# Mutating a nanobody against a glyoxalase-like protein

The target is a glyoxalase-like domain-containing protein from Actinomycetes.

Target sequence: MHKSRIGGIFIDHPATSFEASRAFWAAAMGRTGEQDCDPYFSLGTFSGQIVIELQRLEDDTGPRVHLDVDTDDVDAEADRLETLGARRLRSCDAGRYWQMVDPGGLVFCVIPPHTTDFDEQATRWD

Starting nanobody, numbered sequentially along the chain: DVQLQESGGGLVQAGGSLRLSCAASGSISFIYLMGWWRQAPGKEREFVARISYRRKKTLADSVKGRFTISIDSAENTLALQMNRLKPEDTAVYYCFAFLQGSYWGQGTQVTVSS

Modelled complex:
């Protein structure tokens, strides 16, 4: 038994297009934004506590959009998503979260929750 | 609207410790991108520490190993533990938060005497 919800939306760009994308999306959303930890730039919270950030990719595999799936049990949620057709790519941050890919090849992350509304907003999985 | 209120500043001798707190009020009781900045007399405001979306903590090089940033979940407040304080740490310390825009507290004075 565990819970999950979408907690974040990330706009990923390689270094060559990152600054142009950052400037575009900040203007498009009417936000000045704020530097988060490297390599992230935050556009802040939307629709309550969901965040939108930009991420500079170290390789040239983008651009893409990825989602963060917030969960109180990253291994159980990753297992559940694998039964639905996802695949683990990488254990990240000393095992704190998983990078995964959906059946169509879209990368996403499964990560501990970061919002105070998690218990209210999350779906419970039995 | 969000309002930020700092507390815990004061006078301390070099080598001592202080703990600053920042309470957020208004429409949000927890803010994912919060931190601390400081401003010494005659200087520009400078970054001290922040907690990011992924709960990653970033500290300025000048305070690494001496300061710790945390969220006090029992009090729903941001804290800055400052150890081994130096006279150079003397400044007004500001709580900072980012949601749709930037929010700043009014500041709390920290004075470190030799």
């Amino acid at each position: 038994m565990h819970k999950s919800r979408i907690g974040g939306i990330f706009i990923d760009h390689p270094a060559t297009s990152f600054e142009a994308s950052r400037a575009f999306w900040a203007a498009a959303m009417g936000r000045t934004g704020e530097q988060d930890c490297d390599p992230y730039f935050s556009l802040g919270t939307f629709s309550g506590q969901i965040v939108i950030e930009l991420q500079r990719l170290e390789d040239d595999t983008g651009p893409r959009v990825h989602l963060d799936v917030d969960t109180d049990d990253v291994d159980a949620e990753a297992d559940r998503l694998e039964t639905l057709g996802a695949r683990r790519l990488r254990s990240c941050d000393a095992g704190r979260y998983w990078q995964m890919v959906d059946p169509g090849g879209l990368v996403f992350c499964v990560i501990p929750p970061h919002t105070t509304d998690f218990d209210e907003q999350a779906t419970r999985w039995d | 609207d969000v309002q930020l209120q700092e507390s815990g500043g004061g006078l301390v001798q070099a080598g001592g410790s202080l703990r600053l707190s920042c309470a957020a009020s208004g429409s949000i009781s927890f803010i994912y991108l919060m931190g601390w900045w400081r401003q010494a007399p005659g200087k520009e405001r400078e970054f001290v520490a922040r907690i990011s979306y992924r709960r990653k903590k970033t500290l300025a090089d000048s305070v690494k190993g001496r300061f710790t940033i945390s969220i006090d979940s029992a009090e729903n407040t941001l804290a800055l533990q400052m150890n081994r304080l130096k006279p150079e740490d003397t400044a007004v310390y500001y709580c900072f938060a980012f949601l749709q825009g930037s929010y700043w507290g009014q500041g709390t004075q920290v004075t470190v005497s030799s």

All structures and changes in binding described here are computed, not measured at the bench.

## L99T

Binder Leu99, in CDR3, makes a backbone-to-backbone hydrogen bond with target Thr45. What happens with threonine in its place?

The result is a large predicted loss, and the mutant has no reliable pose. A bond between backbones doesn't explain this sensitivity to the side chain. The starting design remains the incumbent, the best so far and the base for each mutant.

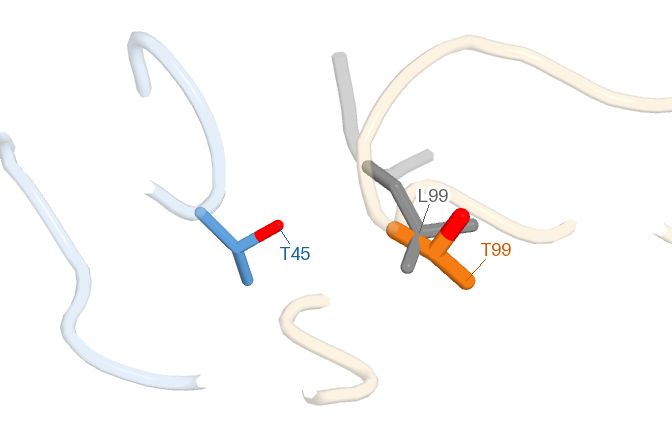
L99T laid onto the incumbent's pose beside target Thr45, with the old side chain gray, the new one orange and target residues blue. Throughout, dashed lines are the polar contacts of just the one model drawn; the text goes by what most predictions agree on, which may be fewer bonds.

## Y32S and F98Y

Binder Tyr32, in CDR1, hydrogen-bonds to target Ser42 and rests on Thr45 and Val51. Binder Phe98, in CDR3, covers target Gly33, Glu34, Ser42, Leu43 and Gly44. How do serine and tyrosine fare, respectively?

They come out far behind in the prediction, with no settled pose, and are dropped. Removing one ring may leave a gap, or adding a hydroxyl to the other may crowd a flat patch.

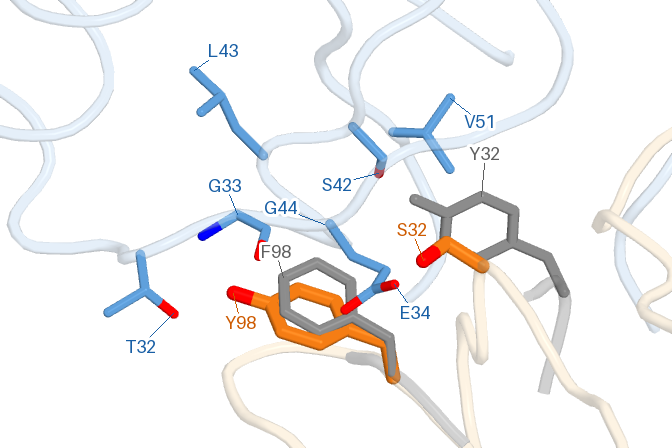
Y32S and F98Y laid onto the incumbent's pose near target Gly33, Ser42, Gly44 and Val51.

## Y32L and T58Q

Binder Tyr32 contacts target Ser42, Thr45 and Val51, while binder Thr58, in CDR2, grazes target Cys37. What do leucine at 32 and glutamine at 58 bring?

They bring a predicted gain, and this mutant becomes the incumbent. Leu32 sits against target Gly44 and Val51, and Gln58 against Cys37. Binder Arg50 now hydrogen-bonds to the target's Gln35 backbone, although binder Ser52 and Tyr53 give up some contacts. Either mutation could be responsible, but the tyrosine's bond to target Ser42 appears dispensable.

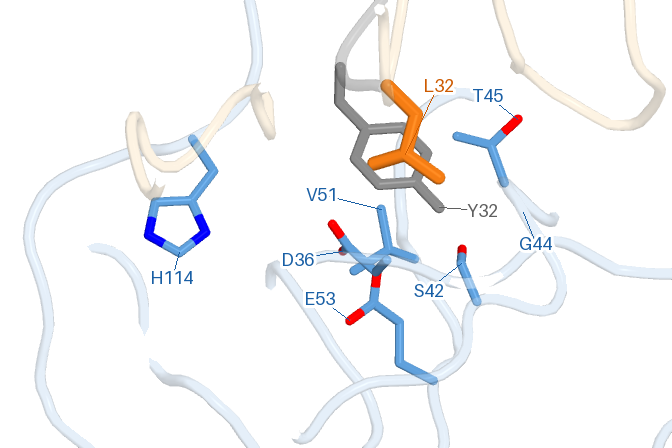
Y32L with target Ser42, Gly44, Thr45 and Val51.

## L33I

Binder Leu33, in CDR1, lies against target Glu34 and Asp36. Does its isomer isoleucine make a difference?

The mutant is expected to be a stronger binder and takes over as incumbent. Ile33 touches the same two residues, and binder Ser52 regains contact with target Cys37. Branching closer to the backbone may fit this strand better or steady the binder's loops.

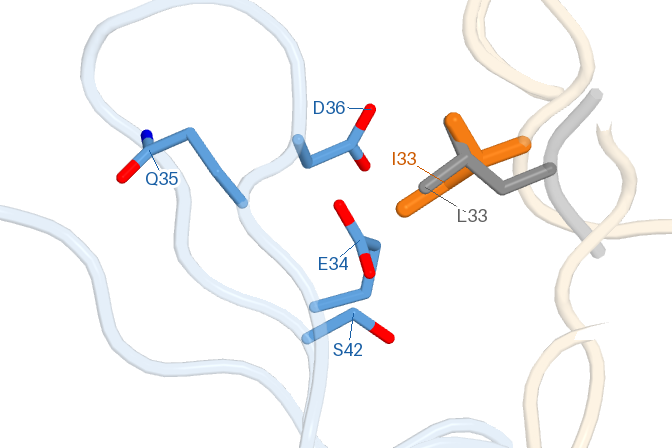
L33I with target Glu34 and Asp36.

## R50K and R55L

In the binder's CDR2, Arg50 hydrogen-bonds to the target's Gln35 backbone and lies along Gln35, Asp36 and Cys37. Binder Arg55 sits near another positive charge, target Arg96. How does the model judge lysine at 50 with leucine at 55?

It finds the mutant less likely to bind, so neither mutation is kept. Leu55 removes the like-charge pairing and only brushes target Arg96. Lys50 keeps the hydrogen bond but rests on Cys37 alone, and that reduced coverage may outweigh any relief from repulsion.

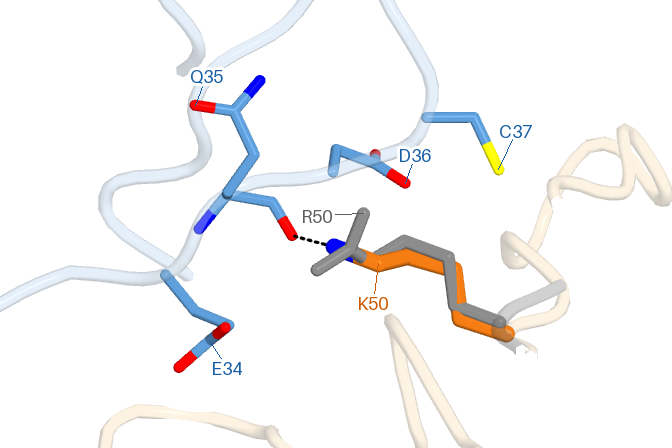
R50K with target Gln35, Asp36 and Cys37.

## I33T and F98L

Binder Ile33 touches target Glu34 and Asp36, and binder Phe98 spans target Gly33, Glu34, Ser42 and Gly44. What follows from threonine at 33 and leucine at 98?

A large predicted loss follows, and the incumbent stays. Thr33 hydrogen-bonds to target Asp36, but Leu98 reaches only Glu34. New contacts from binder Ser29 and Phe30 don't compensate. Glycines leave the target's backbone exposed, which probably suits a flat ring, though the threonine may share the blame.

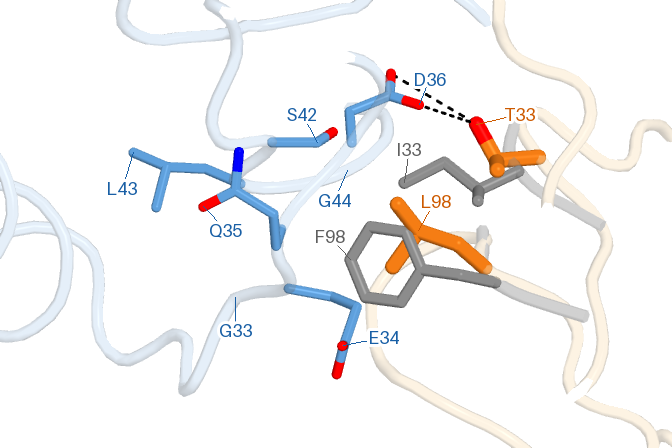
I33T and F98L with target Gly33, Glu34, Asp36, Ser42 and Gly44.

## L32P, Y53N and L99K

Binder Leu32 rests on target Gly44, Thr45 and Val51, binder Tyr53 on target Val51 and His114, and binder Leu99 pairs backbones with target Thr45. Where do proline, asparagine and lysine, in that order, leave the design?

They leave it far less likely to bind, by the model, and are discarded. Pro32 retains only target Thr45, Asn53 only His114, and Lys99 loses the backbone bond. Two side chains have left target Val51, so lost nonpolar contact is one plausible cause.

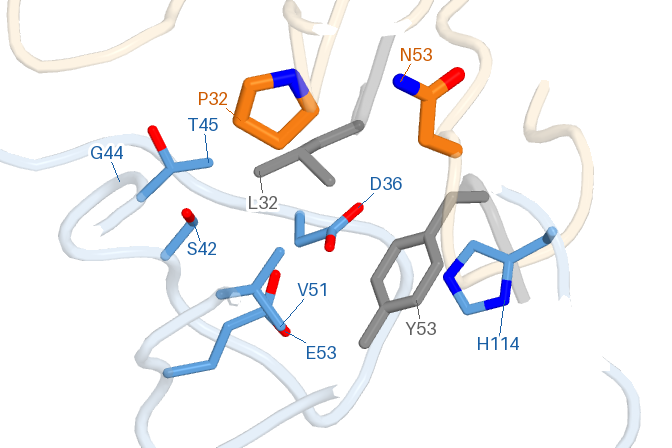
L32P and Y53N with target Gly44, Thr45, Val51 and His114.

## S52K

Binder Ser52, in CDR2, hydrogen-bonds to target Asp36 and touches Cys37. What does a lysine do beside that aspartate?

It is predicted to be strongly deleterious and is not kept. No dependable pose emerges. Opposite charges attract, but this site probably lacks room for a long side chain.

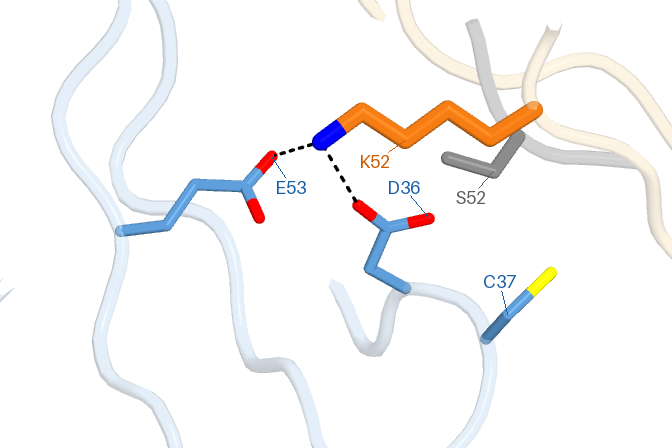
S52K with target Asp36, Cys37 and Glu53.

## F98S and L99M

Binder Phe98 covers target Gly33, Glu34, Ser42 and Gly44, next to binder Leu99's backbone bond with target Thr45. How does CDR3 respond to serine at 98 and methionine at 99?

The mutant falls far behind the incumbent in the prediction, and its placement is uncertain. Serine could hardly cover the surface that the ring does, though methionine's effect can't be separated out.

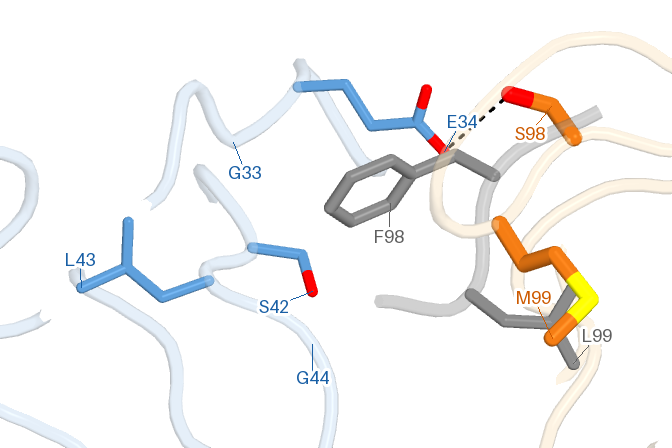
F98S and L99M, with target Gly33, Glu34, Ser42 and Gly44.

## S29T and K56G

Binder Ser29, in CDR1, skims target His114 and Thr116. Binder Lys56, in CDR2, leans on target Cys37 and hydrogen-bonds to the Asp38 backbone. What comes of threonine at 29 and glycine at 56?

The mutant is expected to be a much weaker binder and is set aside. Thr29 stays peripheral, Gly56 scarcely reaches target Cys37, and neighboring contacts reshuffle. Glycine may loosen CDR2 as well as removing a side chain, though it isn't tested alone.

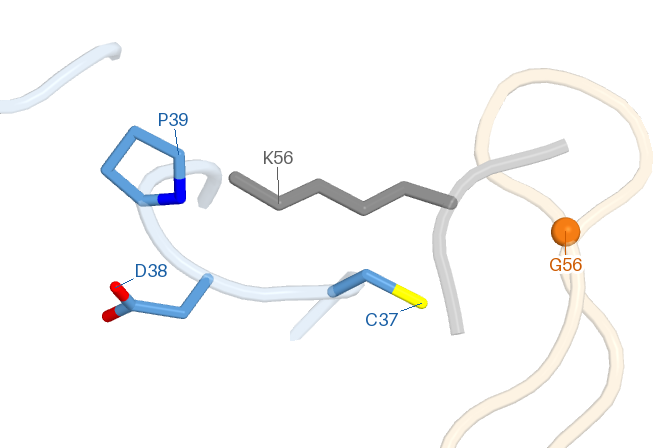
K56G with target Cys37, Asp38 and Pro39.

## I31F, K56R and K57T

Binder Ile31 has no consistent target contact, binder Lys56 meets target Cys37 and the Asp38 backbone, and binder Lys57 grazes Cys37. How do phenylalanine, arginine and threonine perform in these places?

Together they come out ahead in the prediction, giving a new incumbent. Phe31 still has no regular partner, Arg56 rests on target Cys37 without the bond to Asp38, and Thr57 remains marginal. The contacts don't explain the gain or show which mutation supplies it.

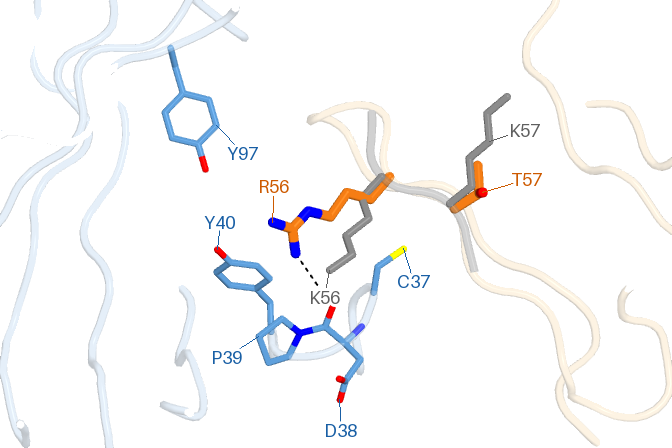
K56R and K57T with target Cys37, Asp38 and Tyr40.

## L32F, F98I and L99F

Binder Leu32 sits on target Gly44, Thr45 and Val51, binder Phe98 spreads over target Gly33, Glu34 and Ser42 to Gly44, and binder Leu99 bonds to target Thr45. What if 32 and 99 become phenylalanine and 98 isoleucine?

The predicted loss is large, no convincing pose is found, and the incumbent holds. All three residues remain hydrophobic, which suggests that shape matters here too.

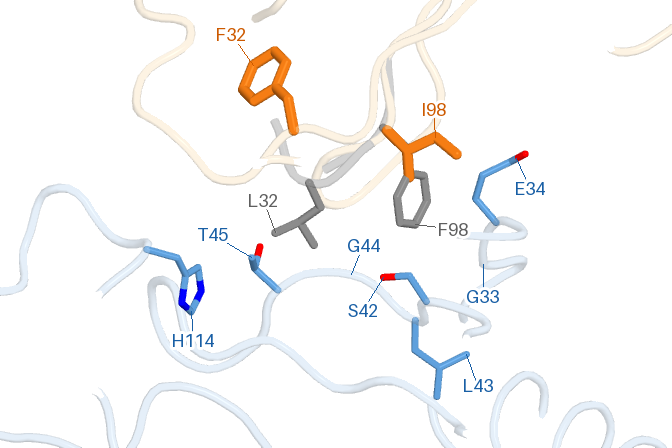
L32F and F98I laid onto the incumbent's pose near target Gly33, Glu34, Gly44 and Thr45.

## R50M

Binder Arg50 runs along target Gln35, Asp36 and Cys37, hydrogen-bonding to the Gln35 backbone. How does methionine, long but uncharged, compare?

This mutation is predicted to be deleterious, so arginine stays. Met50 touches target Asp36 and Cys37 but loses Gln35 entirely. The earlier lysine also stopped lying against Gln35, suggesting that arginine's combination of reach and hydrogen bonding suits this strand.

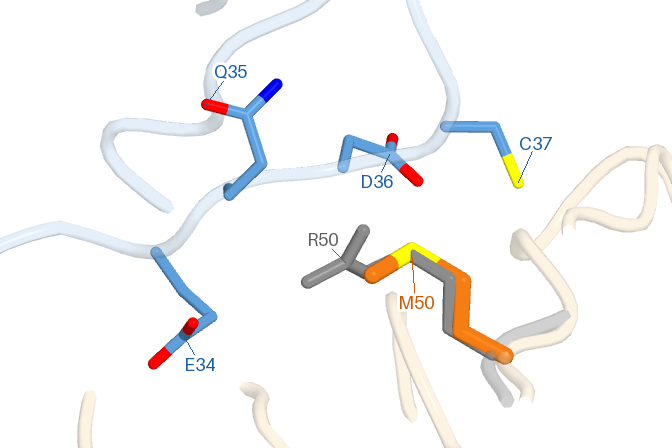
R50M with target Gln35, Asp36 and Cys37.

## L99D

Binder Leu99 holds target Thr45 through its backbone. What is the effect of a negatively charged aspartate here?

It is predicted to be neutral, and the incumbent keeps its leucine. Asp99 preserves the backbone bond, while binder Phe98 and Gln100 shed some contacts and binder Arg54 gains one. Hydrophobicity seems unnecessary at 99. Threonine's earlier loss might instead reflect its branching next to the backbone, albeit in a different background.

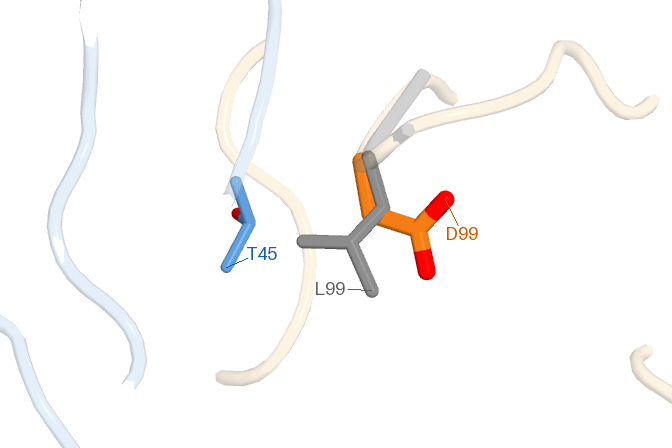
L99D with target Thr45.

## I33H and R56N

Binder Ile33 lies on target Glu34 and Asp36, and binder Arg56 on target Cys37. What happens with histidine at 33 and asparagine at 56?

The mutant is much less likely to bind, by the model, and is passed over. Both keep their partners, and His33 even adds a hydrogen bond to the target's Gln35 backbone. Binder Phe98 loses target Leu43 and binder Gln100 loses target Arg31, but these shifts hardly explain so large a drop.

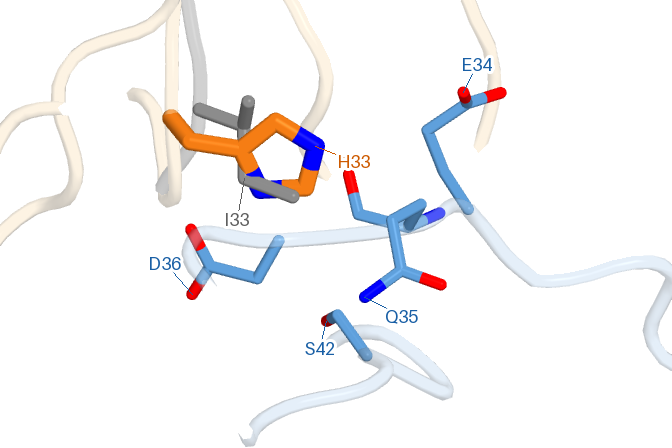
I33H with target Glu34, Gln35 and Asp36.

## F30D, L32D and T57S

Binder Phe30 has no steady partner, binder Leu32 rests on target Gly44, Thr45 and Val51, and binder Thr57 brushes target Cys37. How do two aspartates in CDR1 and a serine at 57 fare?

They trail far behind in the prediction and go no further. Asp30 hydrogen-bonds to target Gln49 and Thr116, and Ser57 changes little. Asp32 bonds to target Ser42 but sits near the negative Asp36 and Glu53, and that repulsion probably outweighs the added bonds.

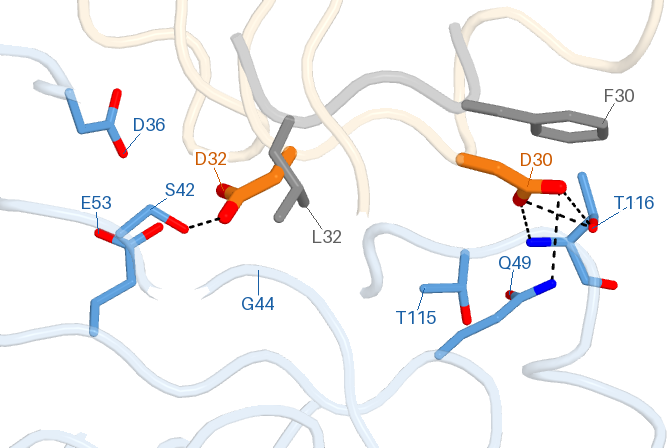
F30D and L32D with target Asp36, Ser42, Gln49, Glu53 and Thr116.

## Q58F

Binder Gln58 touches target Cys37 and hydrogen-bonds to the Asp38 backbone. What does phenylalanine do in its place?

It produces a large predicted loss, so glutamine remains. Phe58 still meets target Cys37 but cannot make the side-chain hydrogen bond. Binder Arg50 also leaves target Gln35 and Cys37, bonding to the Asp36 backbone instead. Glutamine may therefore both anchor this edge and help position the arginine.

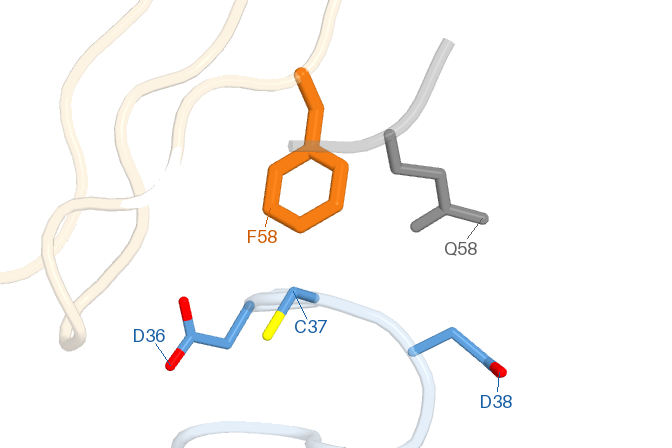
Q58F with target Asp36, Cys37 and Asp38.

## Y53I

Binder Tyr53, in CDR2, lies against target Val51 and His114. How does isoleucine compare?

The mutant is expected to be a weaker binder, and tyrosine is retained. Ile53 leaves target Val51 and only skims His114, while binder Arg54 loses contact with target Ile111. Like the earlier asparagine, isoleucine seems too short to bridge the ring's two partners.

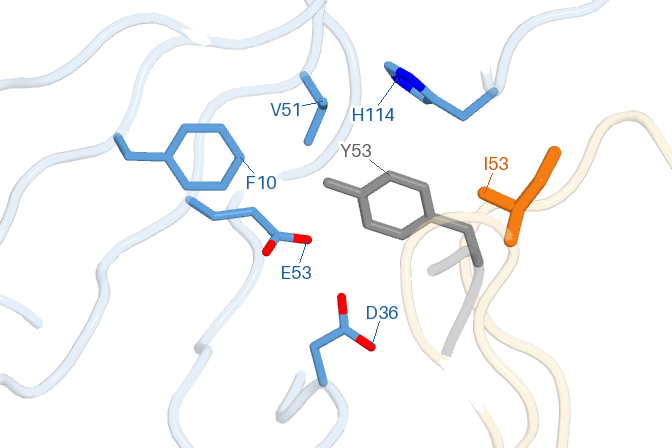
Y53I with target Val51 and His114.

## What this target wants from a binder

The best design carries I31F, Y32L, L33I, K56R, K57T and T58Q. It comes out far ahead of the start in the prediction, with a confidently modelled interface.

Final sequence: DVQLQESGGGLVQAGGSLRLSCAASGSISFFLIMGWWRQAPGKEREFVARISYRRRTQLADSVKGRFTISIDSAENTLALQMNRLKPEDTAVYYCFAFLQGSYWGQGTQVTVSS

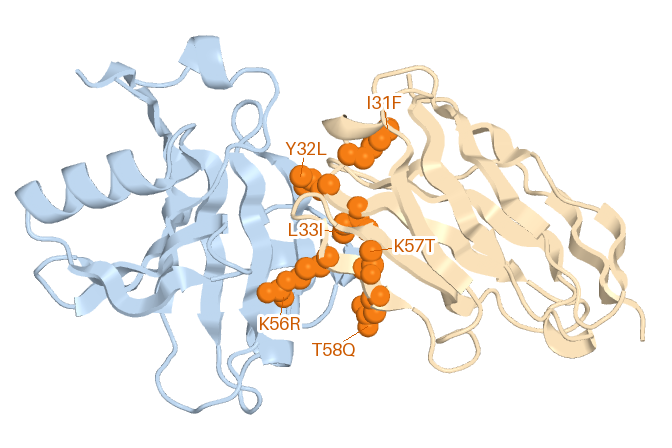
The final complex, with the target pale blue, the binder pale orange and side chains that differ from the start as orange spheres.

The predictions favor nonpolar side chains of particular shapes in the binder: Leu32 on target Gly44, Thr45 and Val51, Ile33 on target Glu34 and Asp36, and Tyr53 across target Val51 and His114. Binder Phe98 covers the glycine-rich patch around target Gly33 and Gly44. Every mutant replacing it falls far behind, although each carries other mutations too.

Along target Gln35 to Asp38, the model prefers long polar side chains that reach the backbone, namely binder Arg50 and Gln58. It also favors a small residue at binder position 52 and a long, positive one at 56, the latter judged only in combinations. Binder position 99 contributes a backbone bond to target Thr45 and accepts leucine or aspartate.

Binder Arg54 forms salt bridges with target Asp68 and Asp70, binder Phe96 touches target Glu34, and binder Gln100 holds target Arg31 and Thr45. None of these three is mutated, so their importance is inferred from the structure alone.

The predictions argue against negative charge at binder position 32, lysine at 52, phenylalanine at 58, threonine at 99 and giving up the rings at 53 or 98. They also discourage trading a good fit for extra hydrogen bonds, since several mutants add such bonds and still lose heavily.